Interviewer: We start with a 64-residue minibinder against a bacterial phospholipase/carboxylesterase/thioesterase domain-containing protein.

The target: MTQLLETIEIETAPNPTAAVIWMHGLGADGNDFAPVVPELELRDLPAIRFIFPHAQMMPVTINNGYVMRAWYDVTYGDLEGESDKRADEKGVRASQAAIEMLIAQENQRGIKTRNIPGGHFKLPHPWPGQTPPGGQDNRYC

The starting binder: MTLVEAVRKLLIMAKEEGILSDEESEIFINKPIMDKKTGKPKSVRLIGHSYEKNKTFDKEIPLN

Co-folded model of the target and the binder:
């Protein structure tokens, strides 16, 4: 069983009715965007639980195999745009599963999506796995 | 548009579409798209789905 990711949580008010899972970029961690929440000025919105998961540590190809927090590996083919499929599909699917476990935890904590057999919320799939022409877009990070 | 402005706008749009509410709310995924050269976000995408209203929210705002 995949371990539940560690997270940082910030609630904008008591008894949140919504959750936002906020993913960080390549090589960062859950602390990266947490300081943004107080700046959002959300007083007119429902109470929100912001959840900042720390991605798993893994070697990252474009960074000389250095181990850092990443949702999936990024290769030189991902940057060049002429490779066949080079996206780390196994890494993407593992991260999707980890995020879905966080979603399930929020359902148990009272922020429910409607539970109908077959499930109803999925991350967009595939995560954008293609580098646009020009090779400088790091959307996968 | 700044990251703060973009995320705030996306959440307000989700409220206006009825997906973010006091009575019925969904879990949203907020994923910044990063510029590899600068390490800074290029855009932000907010994704959510209201089963009860049969609506999907999936919107992305570029940052400057």
């Amino acid at each position: 069983m995949t371990q539940l990711l560690e997270t940082i949580e910030i609630e904008t008010a008591p008894n949140p009715t919504a959750a936002v899972i906020w993913m960080h970029g390549l090589g960062a961690d859950g602390n990266d965007f947490a300081p943004v929440v107080p700046e959002l000025e959300l007083r007119d919105l429902p109470a929100i639980r912001f959840i900042f998961p720390h991605a798993q540590m893994m070697p990252v190809t474009i960074n000389n195999g250095y181990v850092m927090r990443a949702w999936y590996d990024v290769t030189y083919g991902d940057l060049e745009g002429e490779s066949d499929k080079r996206a780390d599909e196994k890494g993407v699917r593992a991260s999707q599963a980890a995020i879905e476990m966080l979603i399930a935890q929020e359902n148990q904590r009272g922020i429910k999506t409607r539970n109908i057999p077959g499930g109803h919320f999925k991350l967009p799939h595939p995560w954008p796995g293609q580098t646009p022409p020009g090779g400088q877009d790091n959307r996968y990070c | 548009m700044t990251l703060v402005e973009a995320v705030r706008k996306l959440l307000i749009m989700a409220k206006e579409e009825g997906i973010l509410s006091d009575e019925e709310s969904e879990i949203f995924i907020n994923k910044p798209i990063m510029d590899k050269k600068t390490g800074k976000p290029k855009s932000v995408r907010l994704i959510g789905h209201s089963y009860e209203k049969n609506k999907t929210f999936d919107k992305e705002i570029p940052l400057n």

How does the binder sit?

Designer: Its first helix lays L3, V7 and L11 against a hydrophobic patch that includes target W22, F33, L40, L42 and I48. Its first strand pairs with a target strand, binder F28 and N30 making backbone hydrogen bonds to target A19, I21 and M23. These structures and all the outcomes are computed; no binder here has been made or measured.

Interviewer: Binder E26 touches target T113, and binder I27 meets target A19, I21, I103 and E106. Does E26W with I27V raise binding?

Designer: It doesn't; predicted binding is flat, so the start remains the incumbent, our best design so far. The tryptophan gains a backbone hydrogen bond to target A19 and the valine loses target E106, which may balance out.

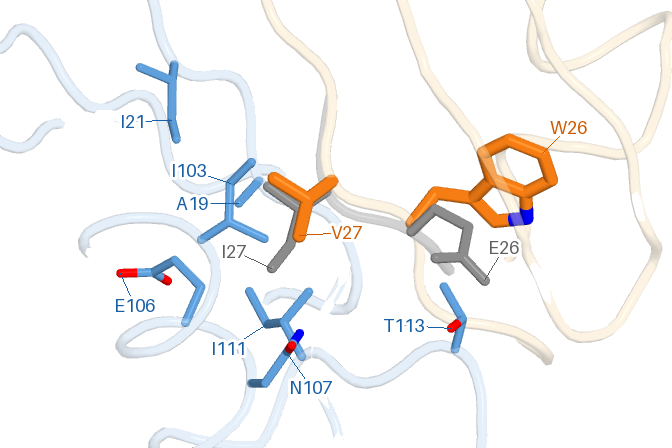
E26W and I27V near target A19, I21, I103 and T113, with old side chains gray, new ones orange and target residues blue. Only one of the repeated predictions is pictured each time, with dashes for its possible hydrogen bonds; only those that persist from model to model count as bonds in the text.

Interviewer: Binder D35 has a backbone hydrogen bond to target N138. What happens in the D35P variant?

Designer: Binding is predicted to stay put. Proline makes no lasting contact and the binder shifts, so that bond seems dispensable.

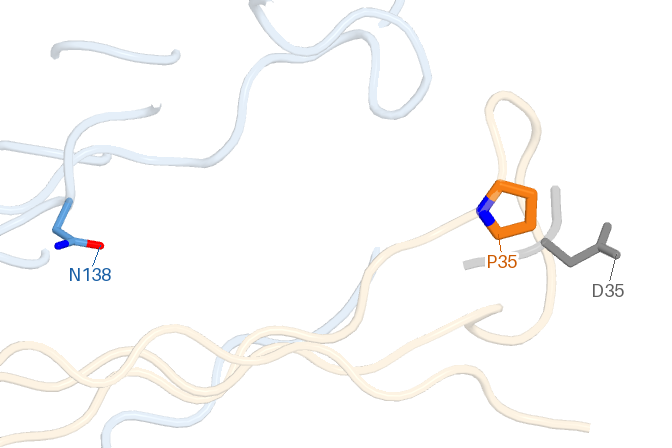
D35P beside target N138.

Interviewer: Binder V7 rests on target W22 and L40. Is binding better with V7W?

Designer: No, it is predicted to be worse. Tryptophan reaches target W22, F33 and V36 but leaves L40, and binder L11 loses target I48. The large ring probably disturbs the helix's fit.

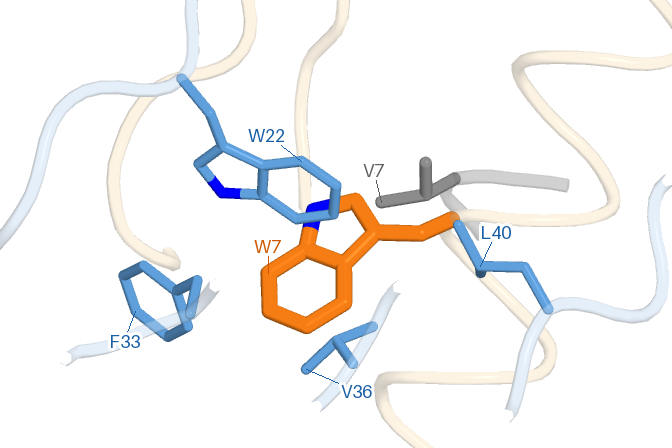
V7W among target W22, F33, V36 and L40.

Interviewer: Binder K36 contacts target N138, and binder Y51 lies against target R114, I116 and H120. Does K36D with Y51E tend to improve or spoil binding?

Designer: Neither, in the predictions. Aspartate touches target N138 and hydrogen-bonds to target R139's backbone, while glutamate keeps only target R114. Gains may offset losses.

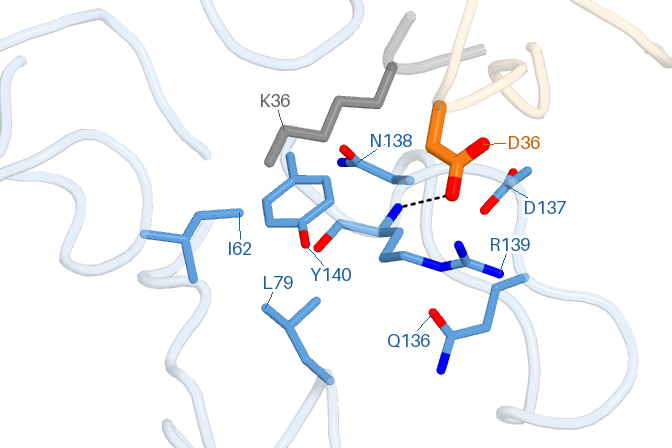
K36D near target N138 and R139.

Interviewer: Binder E26 touches target T113, and binder I29 meets target I21 and L123. Does E26F with I29V make a better or worse binder?

Designer: Neither; modelled binding stays comparable. Phenylalanine's backbone pairs with target T17 and A19, and valine contacts target M23 and F121. The added bonds bring no evident net benefit.

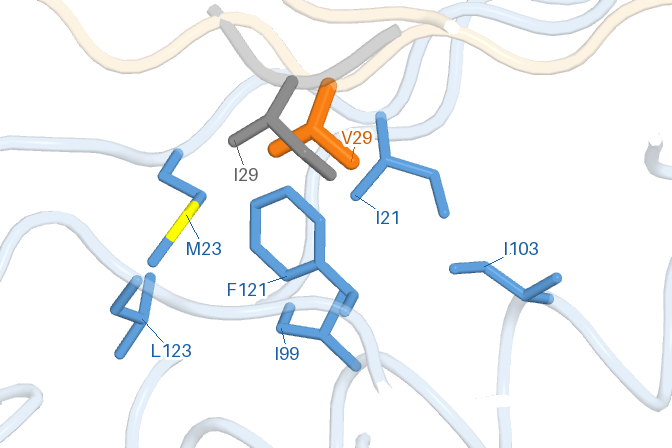
I29V with target I21, M23, F121 and L123.

Interviewer: Binder K31 leans on target M23. What is the expected affinity change for K31L?

Designer: An increase, and this variant becomes the incumbent. Leucine keeps target M23 and adds P124, while binder L11 gains target F50. Better packing in this setting may account for it.

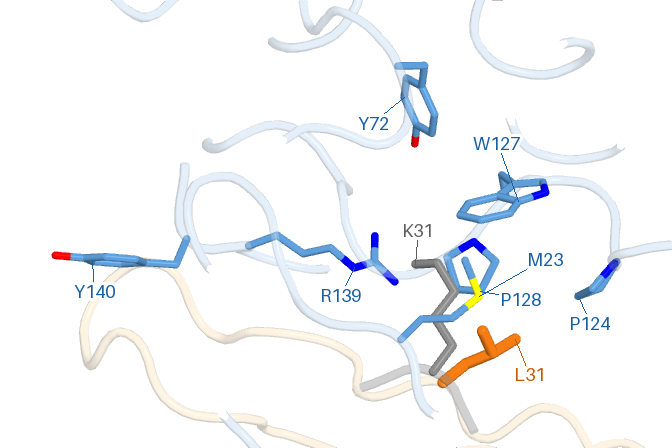
K31L near target M23 and P124.

Interviewer: Binder E24, in a loop, has no stable partner on the target. Say whether E24S raises binding.

Designer: It doesn't; computed binding is flat. Serine only grazes target T17, so the position probably contributes little.

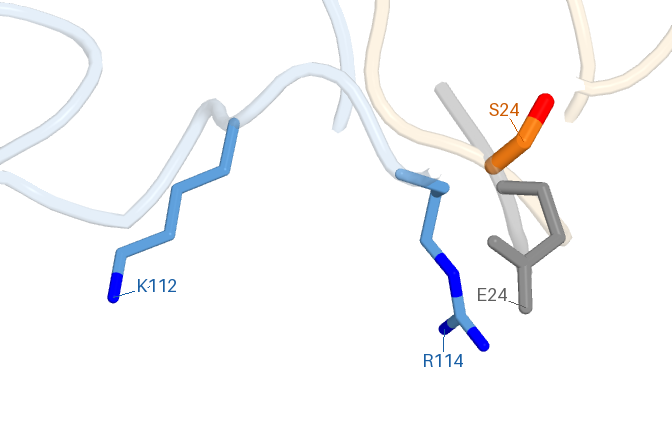
E24S with target K112 and R114.

Interviewer: Binder K36 now just brushes target P133 and G134. What happens with K36V?

Designer: Predicted binding holds steady. Valine settles against target P132, but contacts with target F50, T113 and F121 disappear elsewhere, perhaps cancelling any benefit.

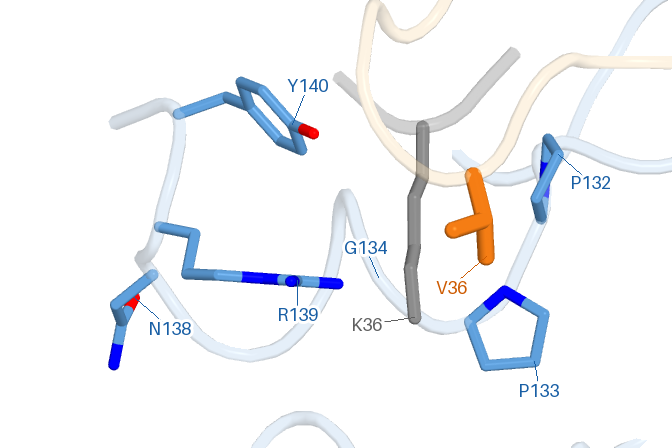
K36V near target P132, P133 and G134.

Interviewer: Binder E26 now only skims the target around T17 and T113. Binder N30 pairs with target I21 and M23 and touches W22. Is binding better with E26A and N30L?

Designer: Yes, predicted binding is better, and both join K31L in the incumbent. Alanine's backbone pairs with target T17 and A19; leucine keeps asparagine's contacts and adds target V20. A nonpolar side chain plausibly suits target V20 and W22, though neither replacement can be credited alone.

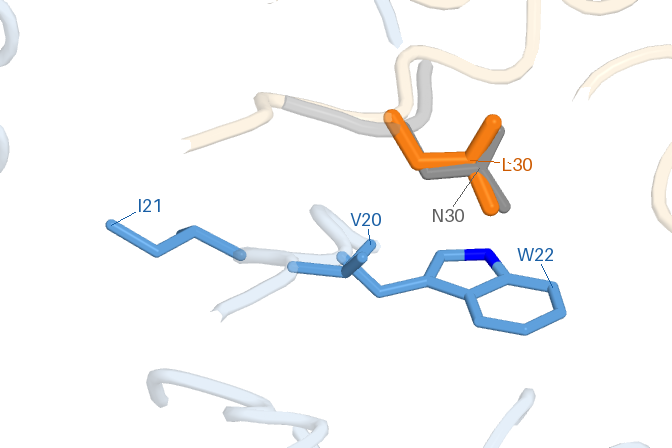
N30L beside target V20, I21 and W22.

Interviewer: Binder S25 contacts target I111 and K112, and binder K36 now hydrogen-bonds to target L79's backbone. Does S25T with K36I improve or spoil binding?

Designer: It seems to do neither, as modelled. Threonine adds target T17, and isoleucine exchanges the hydrogen bond for packing against target L79 and Y140, possibly an even trade.

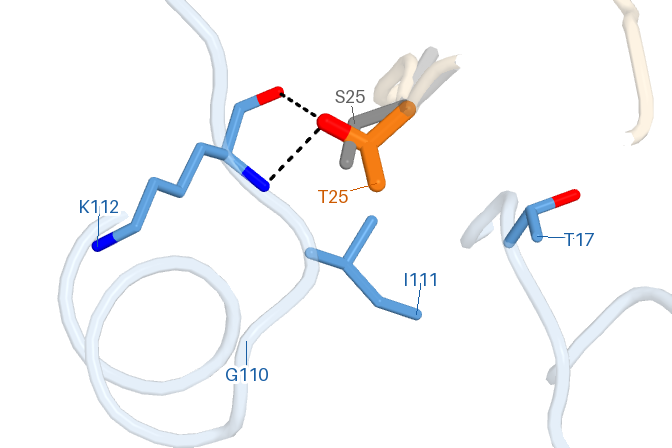
S25T near target T17, I111 and K112.

Interviewer: Binder L31 sits against target M23 and P124. Does L31E make a better or worse binder?

Designer: Neither; predicted binding stays comparable. Glutamate turns to target F121 and K122, hydrogen-bonding to the latter's backbone. These contacts may compensate, so leucine appears not to be essential.

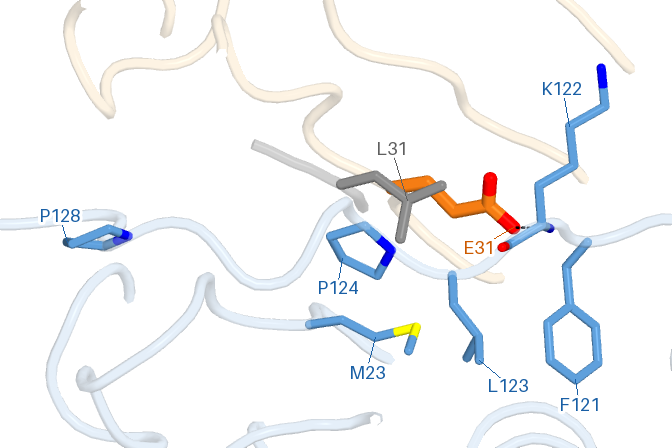
L31E with target M23, F121, K122 and P124.

Interviewer: Binder R8 hydrogen-bonds to the target backbone at L40 and E41, as binder K36 does at target L79. What affinity change is expected for R8H with K36R?

Designer: None to speak of is predicted. Histidine keeps only target E41, while arginine lies against target I62 and L79, perhaps making up for lost helix contacts.

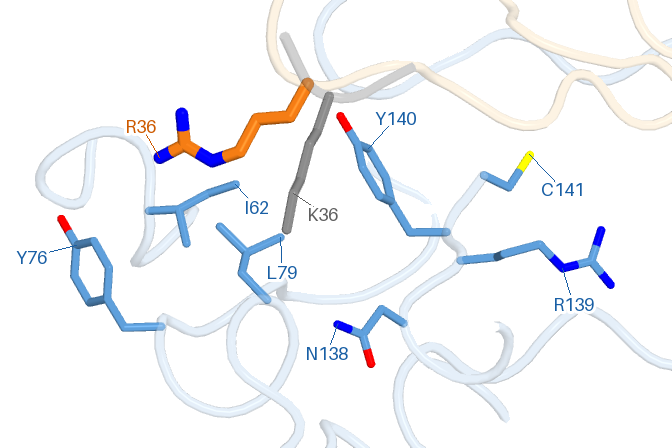
K36R near target I62 and L79.

Interviewer: Binder L31 touches target M23 and P124, and binder N54 touches target R114. Does L31K with N54D raise binding?

Designer: It doesn't; modelled binding is flat. The restored lysine makes only glancing contacts, while aspartate adds a salt bridge to target K122. That bridge may offset losing leucine, or leucine may matter less in this incumbent.

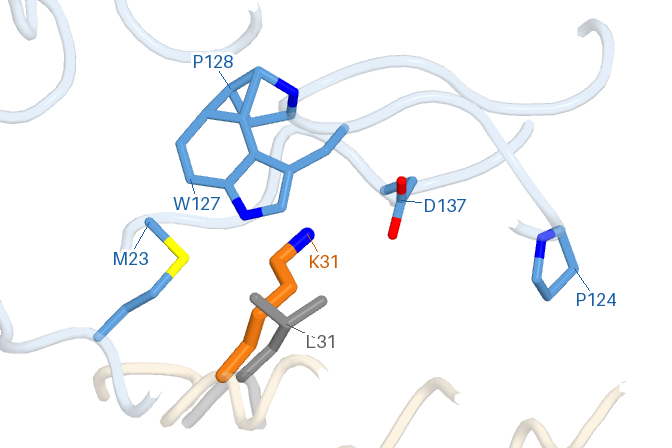
L31K near target M23, P124, W127 and P128.

Interviewer: Binder D22 rests on target P46. What happens in the D22F variant?

Designer: Binding is expected to stay put. Phenylalanine covers target L45 too, but binder K15 loses its hydrogen bond to target D44, possibly evening things out.

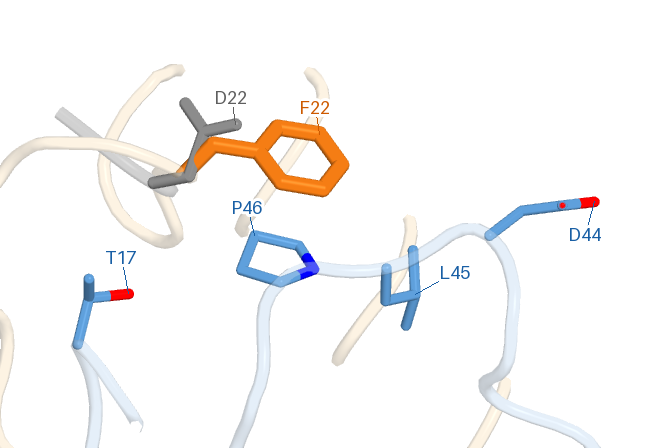
D22F beside target D44, L45 and P46.

Interviewer: Binder F28 pairs with target A19 and I21 and lies against V20; binder M34 touches target G25 and G129. Is binding better with F28K and M34I?

Designer: No, it is predicted to be far worse. Lysine retains phenylalanine's contacts, but isoleucine scarcely reaches the target. The binder shifts, and its L11, S21 and D22 lose contacts. A charge beside hydrophobic target V20 could be costly, although either replacement may be responsible.

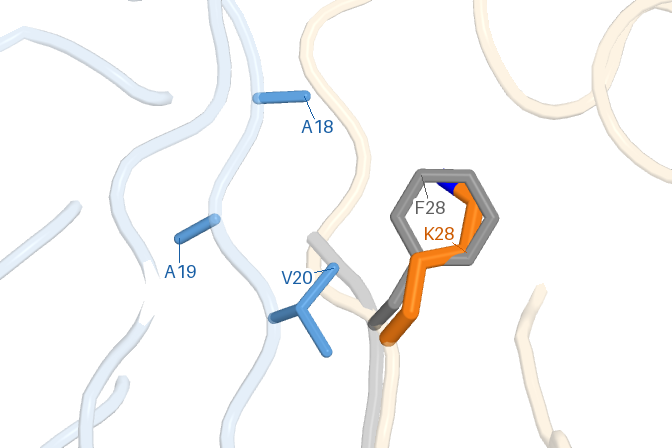
F28K beside target A18, A19 and V20.

Interviewer: Binder V7 still contacts target W22 and L40. Does V7W tend to improve or spoil this incumbent's binding?

Designer: It tends to spoil predicted binding. Tryptophan again trades target L40 for F33 and V36. The binder moves, and its L3, V4 and L11 each lose a contact, again suggesting too much bulk.

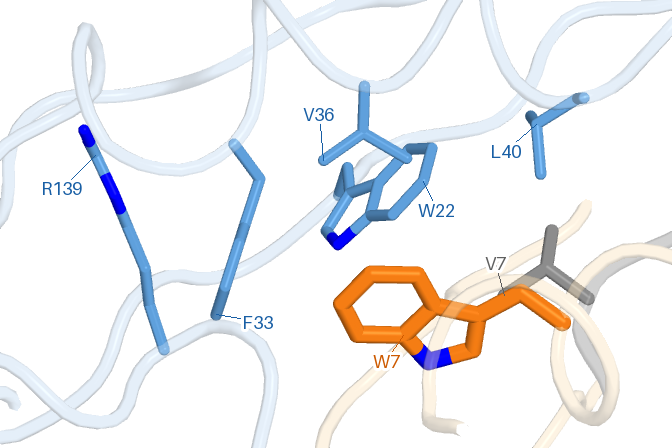
V7W with target W22, F33, V36 and L40.

Interviewer: Binder I29 now meets target M23, F121 and L123, and binder H49 meets target R114. Does I29T with H49Y make a better or worse binder?

Designer: Neither; computed binding stays comparable. Threonine keeps only target F121, and tyrosine moves to target I116. New contacts with target R139 and C141 elsewhere may compensate.

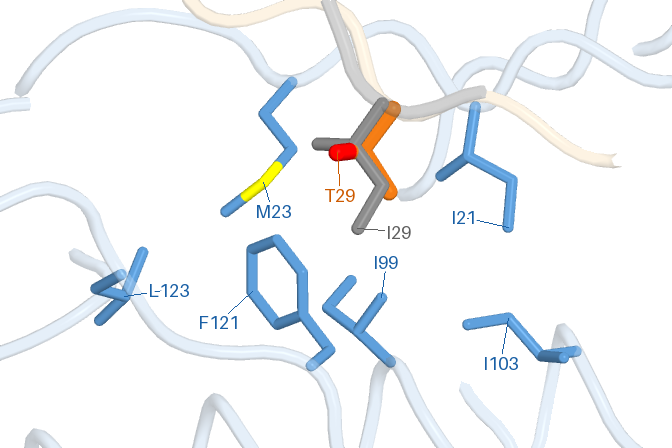
I29T near target M23, F121 and L123.

Interviewer: Binder P32 touches target M23 and F33, while binder D35 now lacks a lasting contact. What affinity change is expected for P32Q with D35W?

Designer: Hardly any is predicted. Glutamine keeps target F33 and tryptophan finds target D137. Other contacts come and go, apparently in balance.

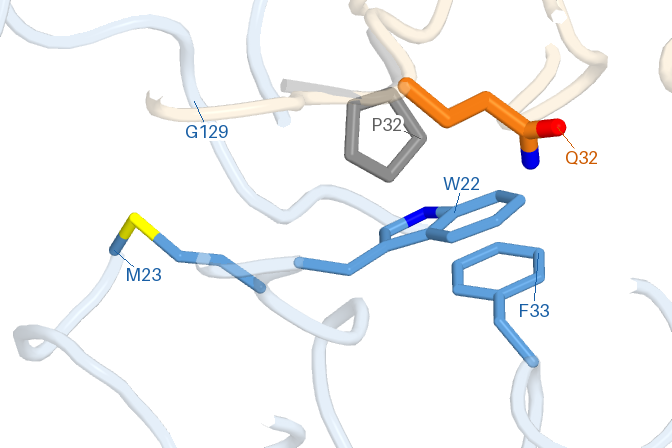
P32Q near target M23 and F33.

Interviewer: Binder K15 hydrogen-bonds to target D44's backbone and touches target L45; binder P41 rests on target F33. Say whether K15G with P41K raises binding.

Designer: It doesn't; predicted binding is flat. Glycine gives up both contacts, while the new lysine keeps target F33. That end of the helix seems tolerant.

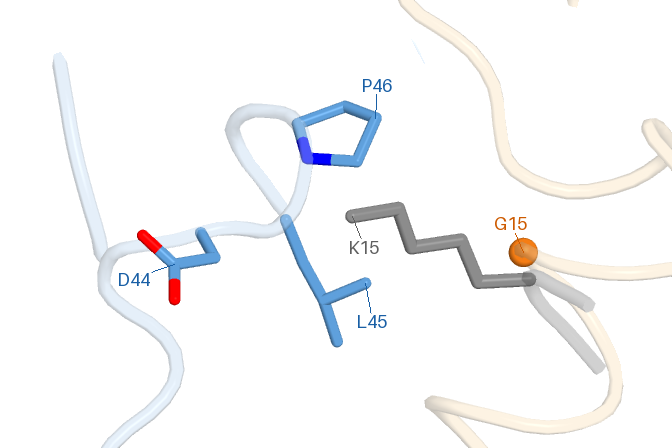
K15G beside target D44, L45 and P46.

Interviewer: Which design comes out best overall?

Designer: The incumbent carrying E26A, N30L and K31L, which is predicted to bind far better than the start, with a confidently modelled interface.

Its sequence: MTLVEAVRKLLIMAKEEGILSDEESAIFILLPIMDKKTGKPKSVRLIGHSYEKNKTFDKEIPLN

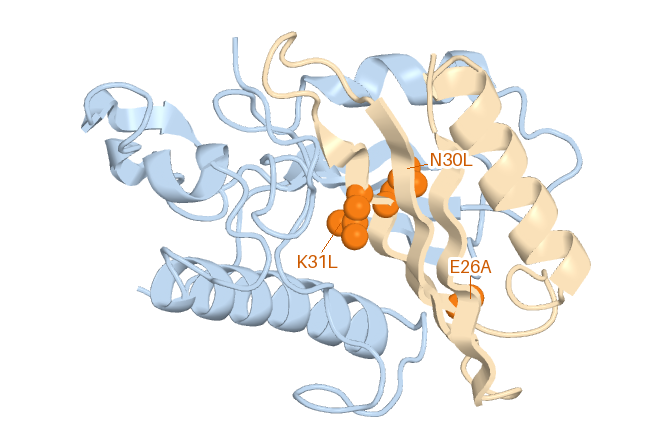
The final complex, with the target pale blue, the binder pale orange and the E26A, N30L and K31L side chains as orange spheres.

Interviewer: What does this target want from a binder?

Designer: The predictions favor a binder strand whose positions 26, 28 and 30 pair with the target backbone from T17 to M23. Its side chains are nonpolar: alanine at 26 together with leucine at 30, and phenylalanine at 28 against target V20. Leucine at binder 31 helps when introduced, though glutamate later does comparably.

They also favor a close-fitting helix, with compact binder V7 against target W22 and L40, flanked by binder L3 and L11. They argue against tryptophan at binder position 7 and against combining F28K with M34I. The replacements tried at binder loop positions 22, 24, 25, 35 and 36 leave predicted binding about the same, even when they add contacts.